An arginine on a helix sits at the heart of this site, met by both chains of an antibody Fv. The target is a bacterial DNA-binding protein.

Target sequence: MSQESFKPSLRMPSAARRGLRLRERFDRGGTQVGVERAHQLADRRELSVADVKSMHSFFARHAVDKDTKTHKWNSDSDPSAGFIAWLLWGGDAGKAWADRKVKALES

Starting design: VH: EVQLVESGAEVKKPGSSVKVSCKASGGTFSDYEYSWVRQAPGQGLEWMGRIIPAIETERYAQKFQGRVTITADESTSTAYMELSSLRSEDTAVYYCARSQQTPPGYGMDYWGQGTTVTVSS VL: QSALTQPASVSGSLGQSVTISCTGTSSDVVYYFIVSWYQQHPGKAPNLMIYDSNRASGVSNRFSGSKSGNTASLTISGLQAEDEADYYCSSLASDASDVFGGGTKLTVL

Computed backbone of the complex, before any changes:
């Protein structure tokens, strides 16, 4: 793929920072791997091919978690653990970005 | 050292339930995902479901929806799988397996020794 | 019948290479098509060999995974007697469940 940048898109840092704040406040959501990912995205650091594939795998595995049993999706006052984890990985912006990058790697 | 130690073999009657335990060591329990996979005699692997403690979710194969319940107890680092309304075709070895949250992903890289469940009248 | 199709058996001679195929037959199974490969010796639990074309920790570089379209392939080069086992592919379905193929018995001649 020519000219392809693996720098996070402009909406991903705010999603990642939101996830970090909610995780600290509610003491739930994500793992240490997710926290490290969130810092990388918040700083808009260049990602590797392996990072892009890992993000794609995360979003594929967790897309169904939007149908939460407890707490709420897309809520700052009562966020689900799944929503917080989703944000740590860049949220919907991160998913769209990762899907595009994986598709570009396949060509 | 990572270990997944399952509970002992079980002999059950049709219509009853079985609950298999999977005690994990080697790392922080909630950093991982835990799946249950069974294998009937002479048959292939069949995924039953998974639990993700860190995000408090479970996912079940459609075939087992309504009969299987997967739970976890962080205080004992133990995952459980309960299968109800047992039939003879549920005779199998039941494995628990762990998945990592590191690149490159979510393969089930550590497995329990398997629990033989025999359903007979 | 699994939505991931594998040949029932394959064989190869010591030192040669063999390829085991895994073809998705439903839209749900190929939606993401993130494929893993597992090796299982008789009486033992499966071992992860490949996740999404990446070798698991400790797995020999004689094992490699690839995919093209709706078919994933496990290639084992330099066949050894210890490679004789059952091999299963799996894929993440669109509903985030996992699906296993029916398995392939590898015989080393």
């Amino acid at each position: 793929m020519s000219q392809e940048s693996f720098k996070p898109s402009l909406r991903m840092p705010s999603a990642a920072r939101r996830g970090l704040r909610l995780r600290e406040r509610f003491d739930r959501g994500g793992t240490q791997v997710g926290v490290e990912r969130a810092h990388q995205l918040a700083d808009r650091r260049e990602l590797s091919v392996a990072d892009v594939k890992s993000m794609h795998s995360f979003f594929a595995r967790h897309a169904v978690d939007k149908d939460t049993k407890t707490h709420k999706w897309n809520s700052d006052s009562d966020p689900s653990a799944g929503f917080i984890a989703w944000l740590l990985w860049g949220g919907d912006a991160g998913k769209a970005w990762a899907d595009r990058k994986v598709k570009a790697l396949e060509s | 050292e990572v270990q997944l130690v399952e509970s002992g073999a079980e002999v059950k009657k049709p219509g009853s339930s079985v609950k298999v335990s999977c005690k994990a060591s080697g790392g922080t329990f909630s950093d991982y995902e835990y799946s249950w996979v069974r294998q009937a005699p002479g048959q292939g692997l069949e995924w039953m479901g998974r639990i993700i403690p860190a995000i408090e979710t479970e996912r079940y194969a459609q075939k087992f929806q309504g009969r299987v319940t997967i739970t976890a107890d962080e205080s004992t680092s133990t995952a459980y799988m309960e299968l109800s309304s047992l039939r003879s075709e549920d005779t199998a070895v039941y494995y628990c397996a762990r998945s990592q949250q590191t690149p490159p992903g979510y393969g089930m890289d550590y497995w329990g020794q398997g629990t033989t469940v025999t359903v007979s009248s | 019948q699994s939505a991931l199709t594998q040949p029932a058996s394959v064989s190869g001679s010591l030192g040669q290479s063999v390829t085991i195929s895994c073809t998705g037959t439903s839209s749900d199974v190929v939606y993401y098509f993130i494929v893993s490969w597992y090796q299982q010796h008789p009486g033992k639990a499966p071992n992860l060999m490949i996740y999404d074309s990446n070798r698991a920790s400790g797995v020999s570089n004689r094992f490699s995974g690839s995919k093209s379209g709706n078919t994933a392939s496990l290639t084992i080069s330099g066949l050894q007697a210890e490679d004789e086992a059952d091999y299963y592919c799996s894929s993440l379905a669109s509903d985030a469940s996992d699906v296993f193929g029916g398995g392939t018995k590898l015989t080393v001649l």

That arginine is Arg61. Target residues have no prefix, while H: and L: mark the binder's heavy and light chains, each numbered sequentially. All structures and binding outcomes here are computed rather than measured. Each trial is built on and compared with the best design so far, and only improvements carry forward.

## Trial 1: L:Ala96 to Phe

In CDR-L3, L:Ala96 rests against Arg61 and Val64. What does an aromatic ring do here?

Result: Predicted binding is reduced. No reliable pose emerges, so crowding by the ring is only a guess.

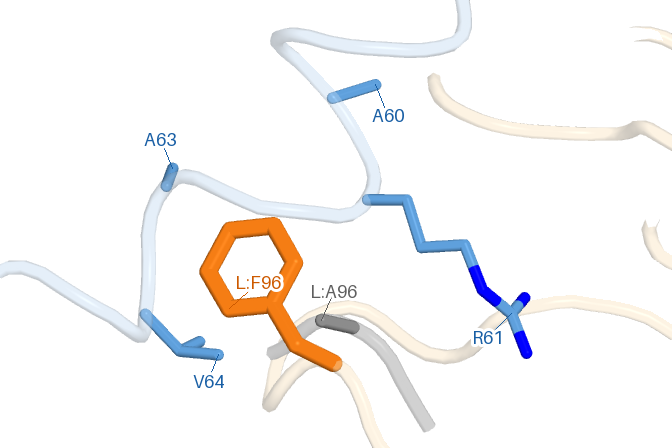
L:Ala96 to Phe, with the old side chain gray, the new one orange, and target residues including Arg61 and Val64 blue. Throughout, dashed lines are the polar contacts of just the one model drawn; the text follows the consensus of the predictions, so the two can differ.

## Trial 2: H:Tyr106 to Val

H:Tyr106 in CDR-H3 lies against Ser57, Phe58 and Arg61. How does a smaller, branched residue fare?

Result: Predicted binding is essentially unchanged. Valine only grazes Ser57 and Arg61, but H:Glu33 gains a hydrogen bond to His62 and H:Ile55 meets Asp65, perhaps compensating.

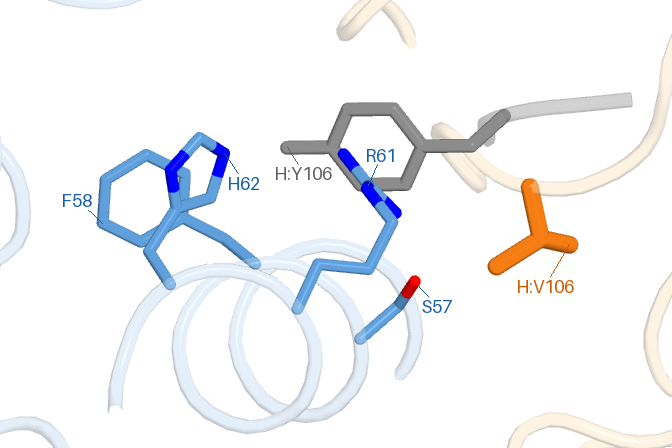
H:Tyr106 to Val, with Ser57, Phe58 and Arg61.

## Trial 3: L:Leu92 to Glu

L:Leu92 in CDR-L3 touches Ala60 and Arg61. What happens with an acid beside the arginine?

Result: The predicted effect is strongly negative. The pose is too uncertain to interpret, though burying a charge may be costly.

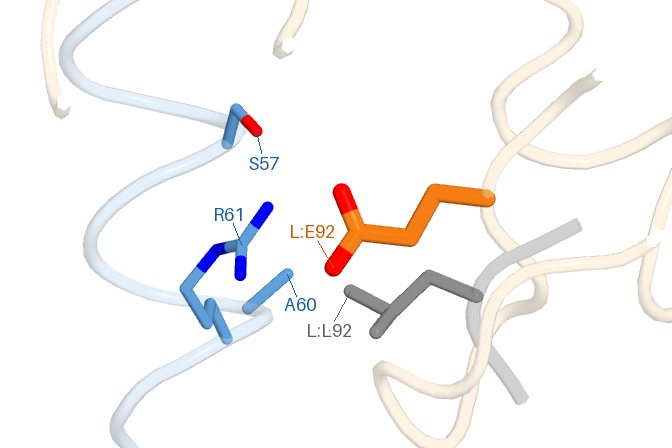
L:Leu92 to Glu, with Ser57, Ala60 and Arg61.

## Trial 4: H:Tyr106 to Ala

What if the tyrosine against Ser57, Phe58 and Arg61 is trimmed to a methyl group?

Result: Predicted binding is improved, and the edit is kept. Alanine makes no consistent contact, but H:Asp31 gains a hydrogen bond to the Gln32 backbone, H:Ile55 moves from Ala81 to Ala85, and H:Glu56 meets Ala81. Removing more bulk than valine does may let neighbouring loops settle.

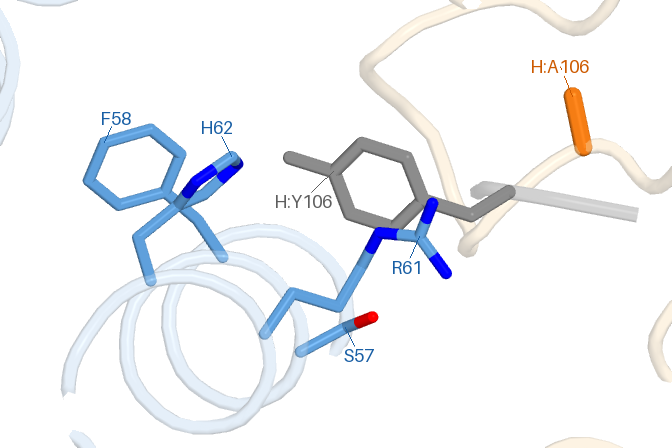
H:Tyr106 to Ala, with Ser57, Phe58 and Arg61.

## Trial 5: H:Pro103 to Leu

H:Pro103 in CDR-H3 sits against Ser54. What follows from replacing its rigid ring?

Result: This is a better predicted binder, so leucine stays. It only brushes Ser54, while among other shifts H:Glu33 hydrogen-bonds to His62 and H:Gln101 reaches Val33. The benefit may come from a freer backbone.

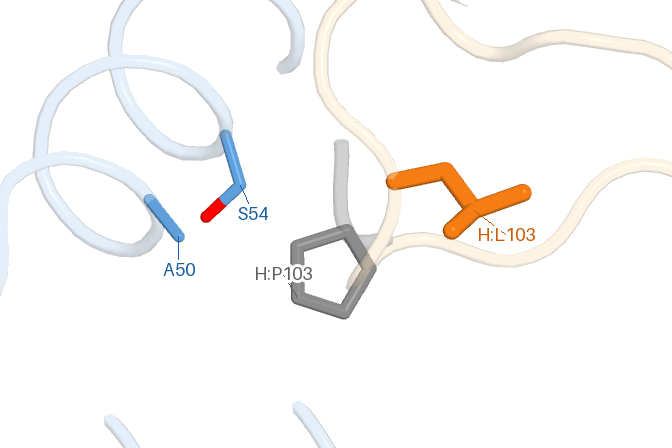
H:Pro103 to Leu, with Ala50 and Ser54.

## Trial 6: H:Gln101 to Glu

H:Gln101 in CDR-H3 hydrogen-bonds to Thr31 and nestles among Thr31, Val33, Phe58 and Trp89. How does a charged residue of similar shape compare?

Result: Predicted binding is reduced. Glutamate keeps the hydrogen bond and aromatic neighbours but loses the packing against Thr31 and Val33. These largely nonpolar surroundings probably suit a neutral amide better.

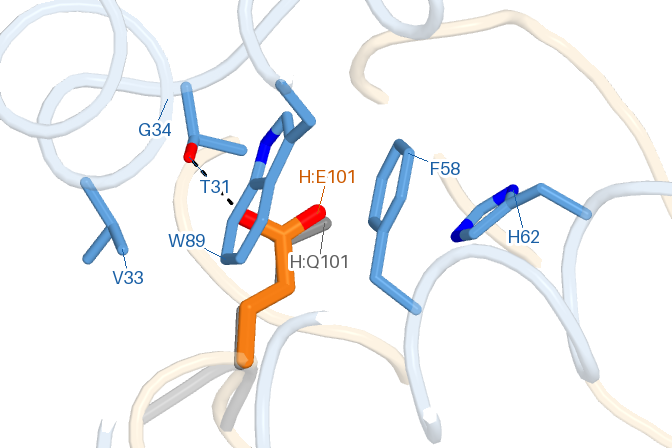
H:Gln101 to Glu, with Thr31, Val33, Phe58 and Trp89.

## Trial 7: H:Glu33 to Asp and H:Ile52 to Arg

H:Glu33 in CDR-H1 forms a salt bridge with Arg61 and a hydrogen bond to His62, which H:Ile52 in CDR-H2 also touches. What do a shorter acid and an added base do together?

Result: Predicted binding is greatly reduced. Aspartate keeps the bridge but loses the hydrogen bond. The new arginine hydrogen-bonds to His62 and the Arg61 backbone, yet brings positive charge close to Arg61. Repulsion or shorter reach could be responsible; the trial cannot separate them.

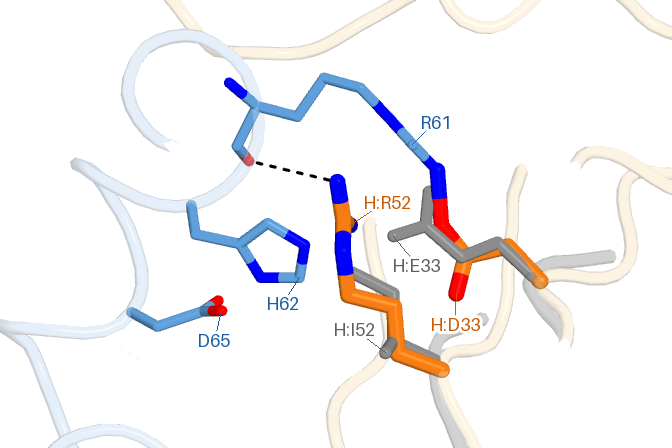
H:Glu33 to Asp and H:Ile52 to Arg, with Arg61, His62 and Asp65.

## Trial 8: H:Asp31 to Leu

H:Asp31 in CDR-H1 touches Thr31 and hydrogen-bonds to the Gln32 backbone. How does a nonpolar replacement fare?

Result: It is a much poorer predicted binder. Leucine still touches Thr31 but cannot make the hydrogen bond, and H:Gln101 loses packing against Thr31 and Val33. That bond likely anchors this edge of the interface.

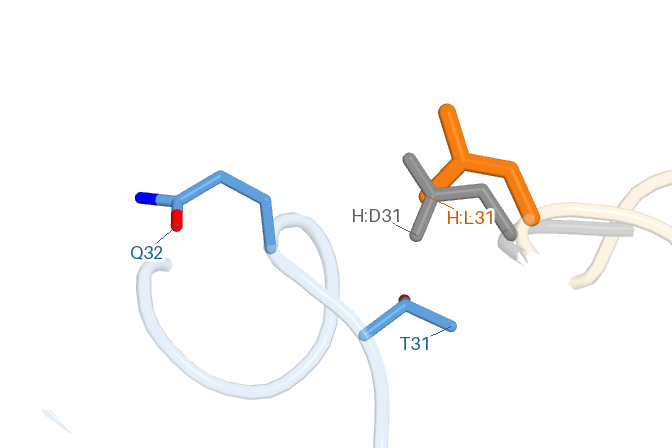
H:Asp31 to Leu, with Thr31 and Gln32.

## Trial 9: H:Ala106 to Glu

In the best design so far, H:Ala106 touches Arg61. What does an opposite charge bring?

Result: The predicted effect is negative. A salt bridge to Arg61 forms, but L:Ile34 leaves His56 and Ser57, and H:Gln101 loses packing against Thr31. As with tyrosine and valine, bulk beyond alanine's may hinder the wider fit.

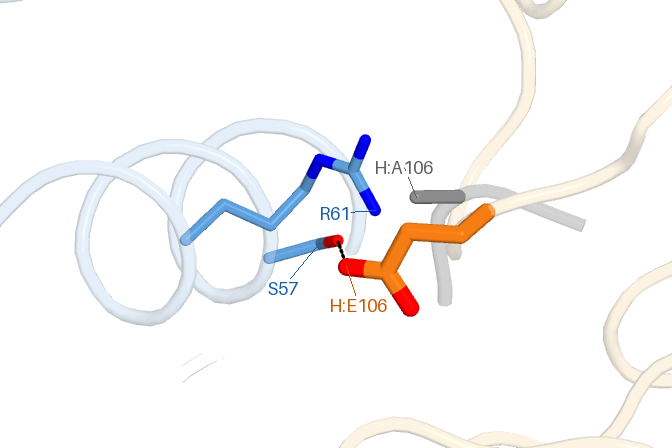
H:Ala106 to Glu, with Ser57 and Arg61.

## Trial 10: H:Thr102 to Gly

H:Thr102 in CDR-H3 leans on Val33. What happens without its side chain?

Result: Predicted binding is improved, and glycine is carried forward. Its backbone hydrogen-bonds to Ser54, and H:Ala54 gains a backbone bond with Gly29, although H:Gly105 loses its bond to Ser57. Glycine's flexibility plausibly allows the rearrangement.

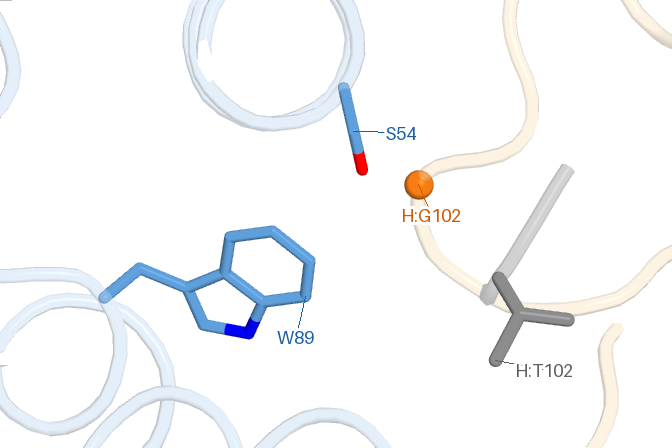
H:Thr102 to Gly, with Ser54 and Trp89 and the old binder laid onto the new pose.

## Trial 11: H:Gln100 to Asp

H:Gln100 in CDR-H3 rests on Val33. Does a short acid make a difference?

Result: Predicted binding is about the same. Aspartate scarcely reaches Val33, and the backbone bond with Gly29 disappears, while H:Gln101 gains a hydrogen bond to His62. Gains and losses may cancel.

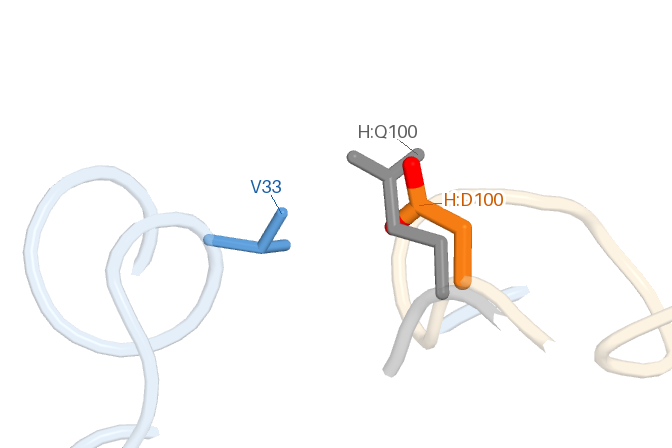
H:Gln100 to Asp, with Val33.

## Trial 12: L:Leu92 to Asp

L:Leu92 still lies against Ala60 and Arg61. How does an acid shorter than glutamate behave?

Result: Predicted binding is sharply reduced, despite a salt bridge with Arg61 and a hydrogen bond to Ser57. The Ala60 contact goes, and L:Tyr31 parts from Lys103. For both acids, shedding water may cost more than charge pairing repays.

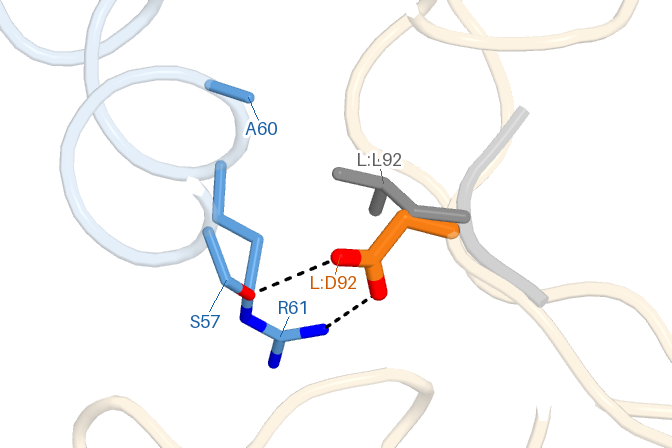
L:Leu92 to Asp, with Ser57, Ala60 and Arg61.

## Trial 13: L:Tyr32 to Phe

L:Tyr32 in CDR-L1 lies among Lys53, His56, Val102 and Glu106. Does its hydroxyl matter?

Result: The predicted effect is neutral. Phenylalanine keeps the same neighbours, suggesting that the ring does the work.

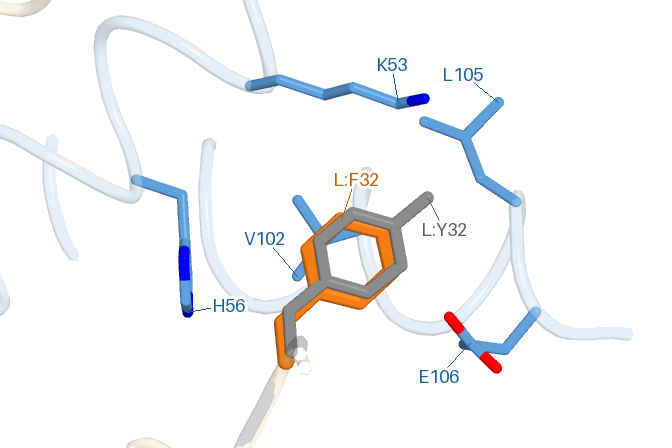
L:Tyr32 to Phe, with Lys53, His56, Val102 and Glu106.

## Trial 14: H:Ile52 to Leu and H:Thr57 to Ser

In CDR-H2, H:Ile52 touches His62 and H:Thr57 touches Asp65. What do these conservative edits do together?

Result: The predicted effect is positive, and both are kept. Leucine only skims Thr31 and His62, serine hydrogen-bonds to His62 and Asp65, and H:Ile55 gains a backbone bond with Gly82. The new bonds may explain the gain, but neither edit can be credited alone.

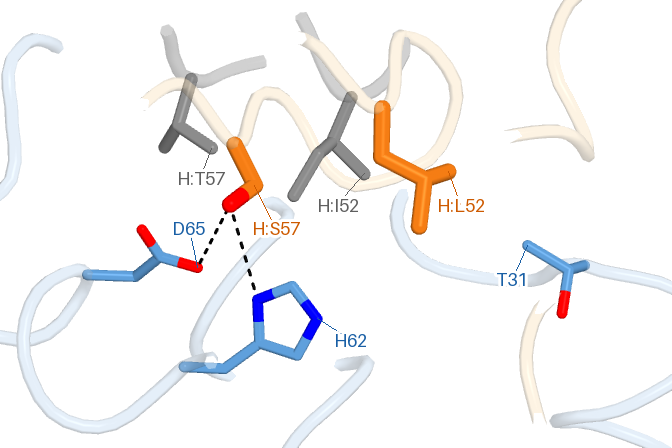
H:Ile52 to Leu and H:Thr57 to Ser, with Thr31, His62 and Asp65.

## Trial 15: L:Leu92 to Gln

What if the leucine against Ala60 and Arg61 becomes polar but stays uncharged?

Result: Predicted binding is roughly unchanged, so leucine remains. Glutamine loses Ala60 but still lies along Arg61, hydrogen-bonding to it and to the Ser57 backbone. This points to charge, more than polarity, as the acids' problem.

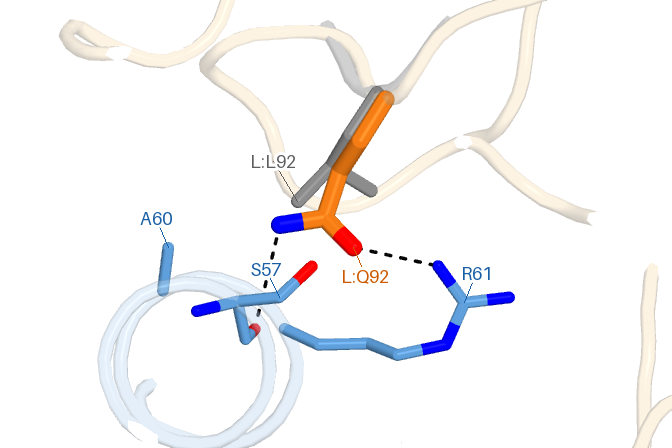
L:Leu92 to Gln, with Ser57, Ala60 and Arg61.

## What the predictions favor

The best design comes from trial 14 and is a far better predicted binder than the start. It carries H:Ile52 to Leu, H:Thr57 to Ser, H:Thr102 to Gly, H:Pro103 to Leu and H:Tyr106 to Ala.

Final design: VH: EVQLVESGAEVKKPGSSVKVSCKASGGTFSDYEYSWVRQAPGQGLEWMGRILPAIESERYAQKFQGRVTITADESTSTAYMELSSLRSEDTAVYYCARSQQGLPGAGMDYWGQGTTVTVSS VL: QSALTQPASVSGSLGQSVTISCTGTSSDVVYYFIVSWYQQHPGKAPNLMIYDSNRASGVSNRFSGSKSGNTASLTISGLQAEDEADYYCSSLASDASDVFGGGTKLTVL

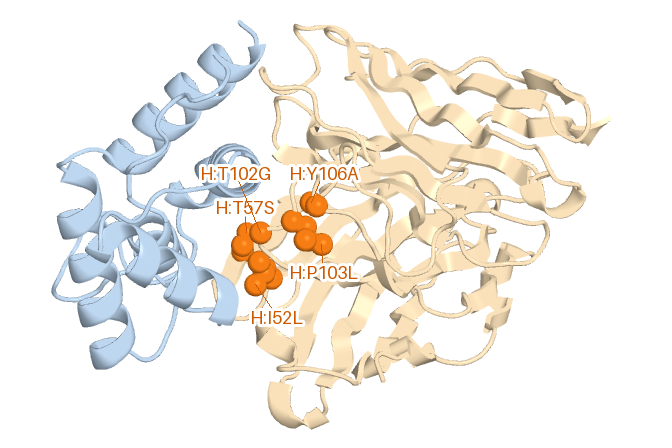
The final complex, with the target pale blue, the binder pale orange, and side chains that differ from the start as orange spheres.

The modelled interface centres on Arg61, which forms salt bridges with H:Glu33 and L:Asp98 and rests against L:Leu92 and L:Ala96. Farther out, untested salt bridges join H:Glu58 to Lys69, L:Asp52 to Lys53 and L:Lys67 to Glu106.

The predictions favor an uncharged residue at L:92, a small one at L:96, a hydrogen-bond acceptor at H:31 and a neutral amide at H:101. Either tyrosine or phenylalanine serves at L:32. They also favor a lean, flexible CDR-H3, with H:Gly102, H:Ala106 and leucine replacing proline at H:103, and the pairing of H:Leu52 with H:Ser57 near His62 and Asp65.

They disfavor a bulky ring at L:96, leucine at H:31, and H:Asp33 combined with H:Arg52. New acids at L:92, H:101 and H:106 also reduce predicted binding, even where they gain a salt bridge to Arg61.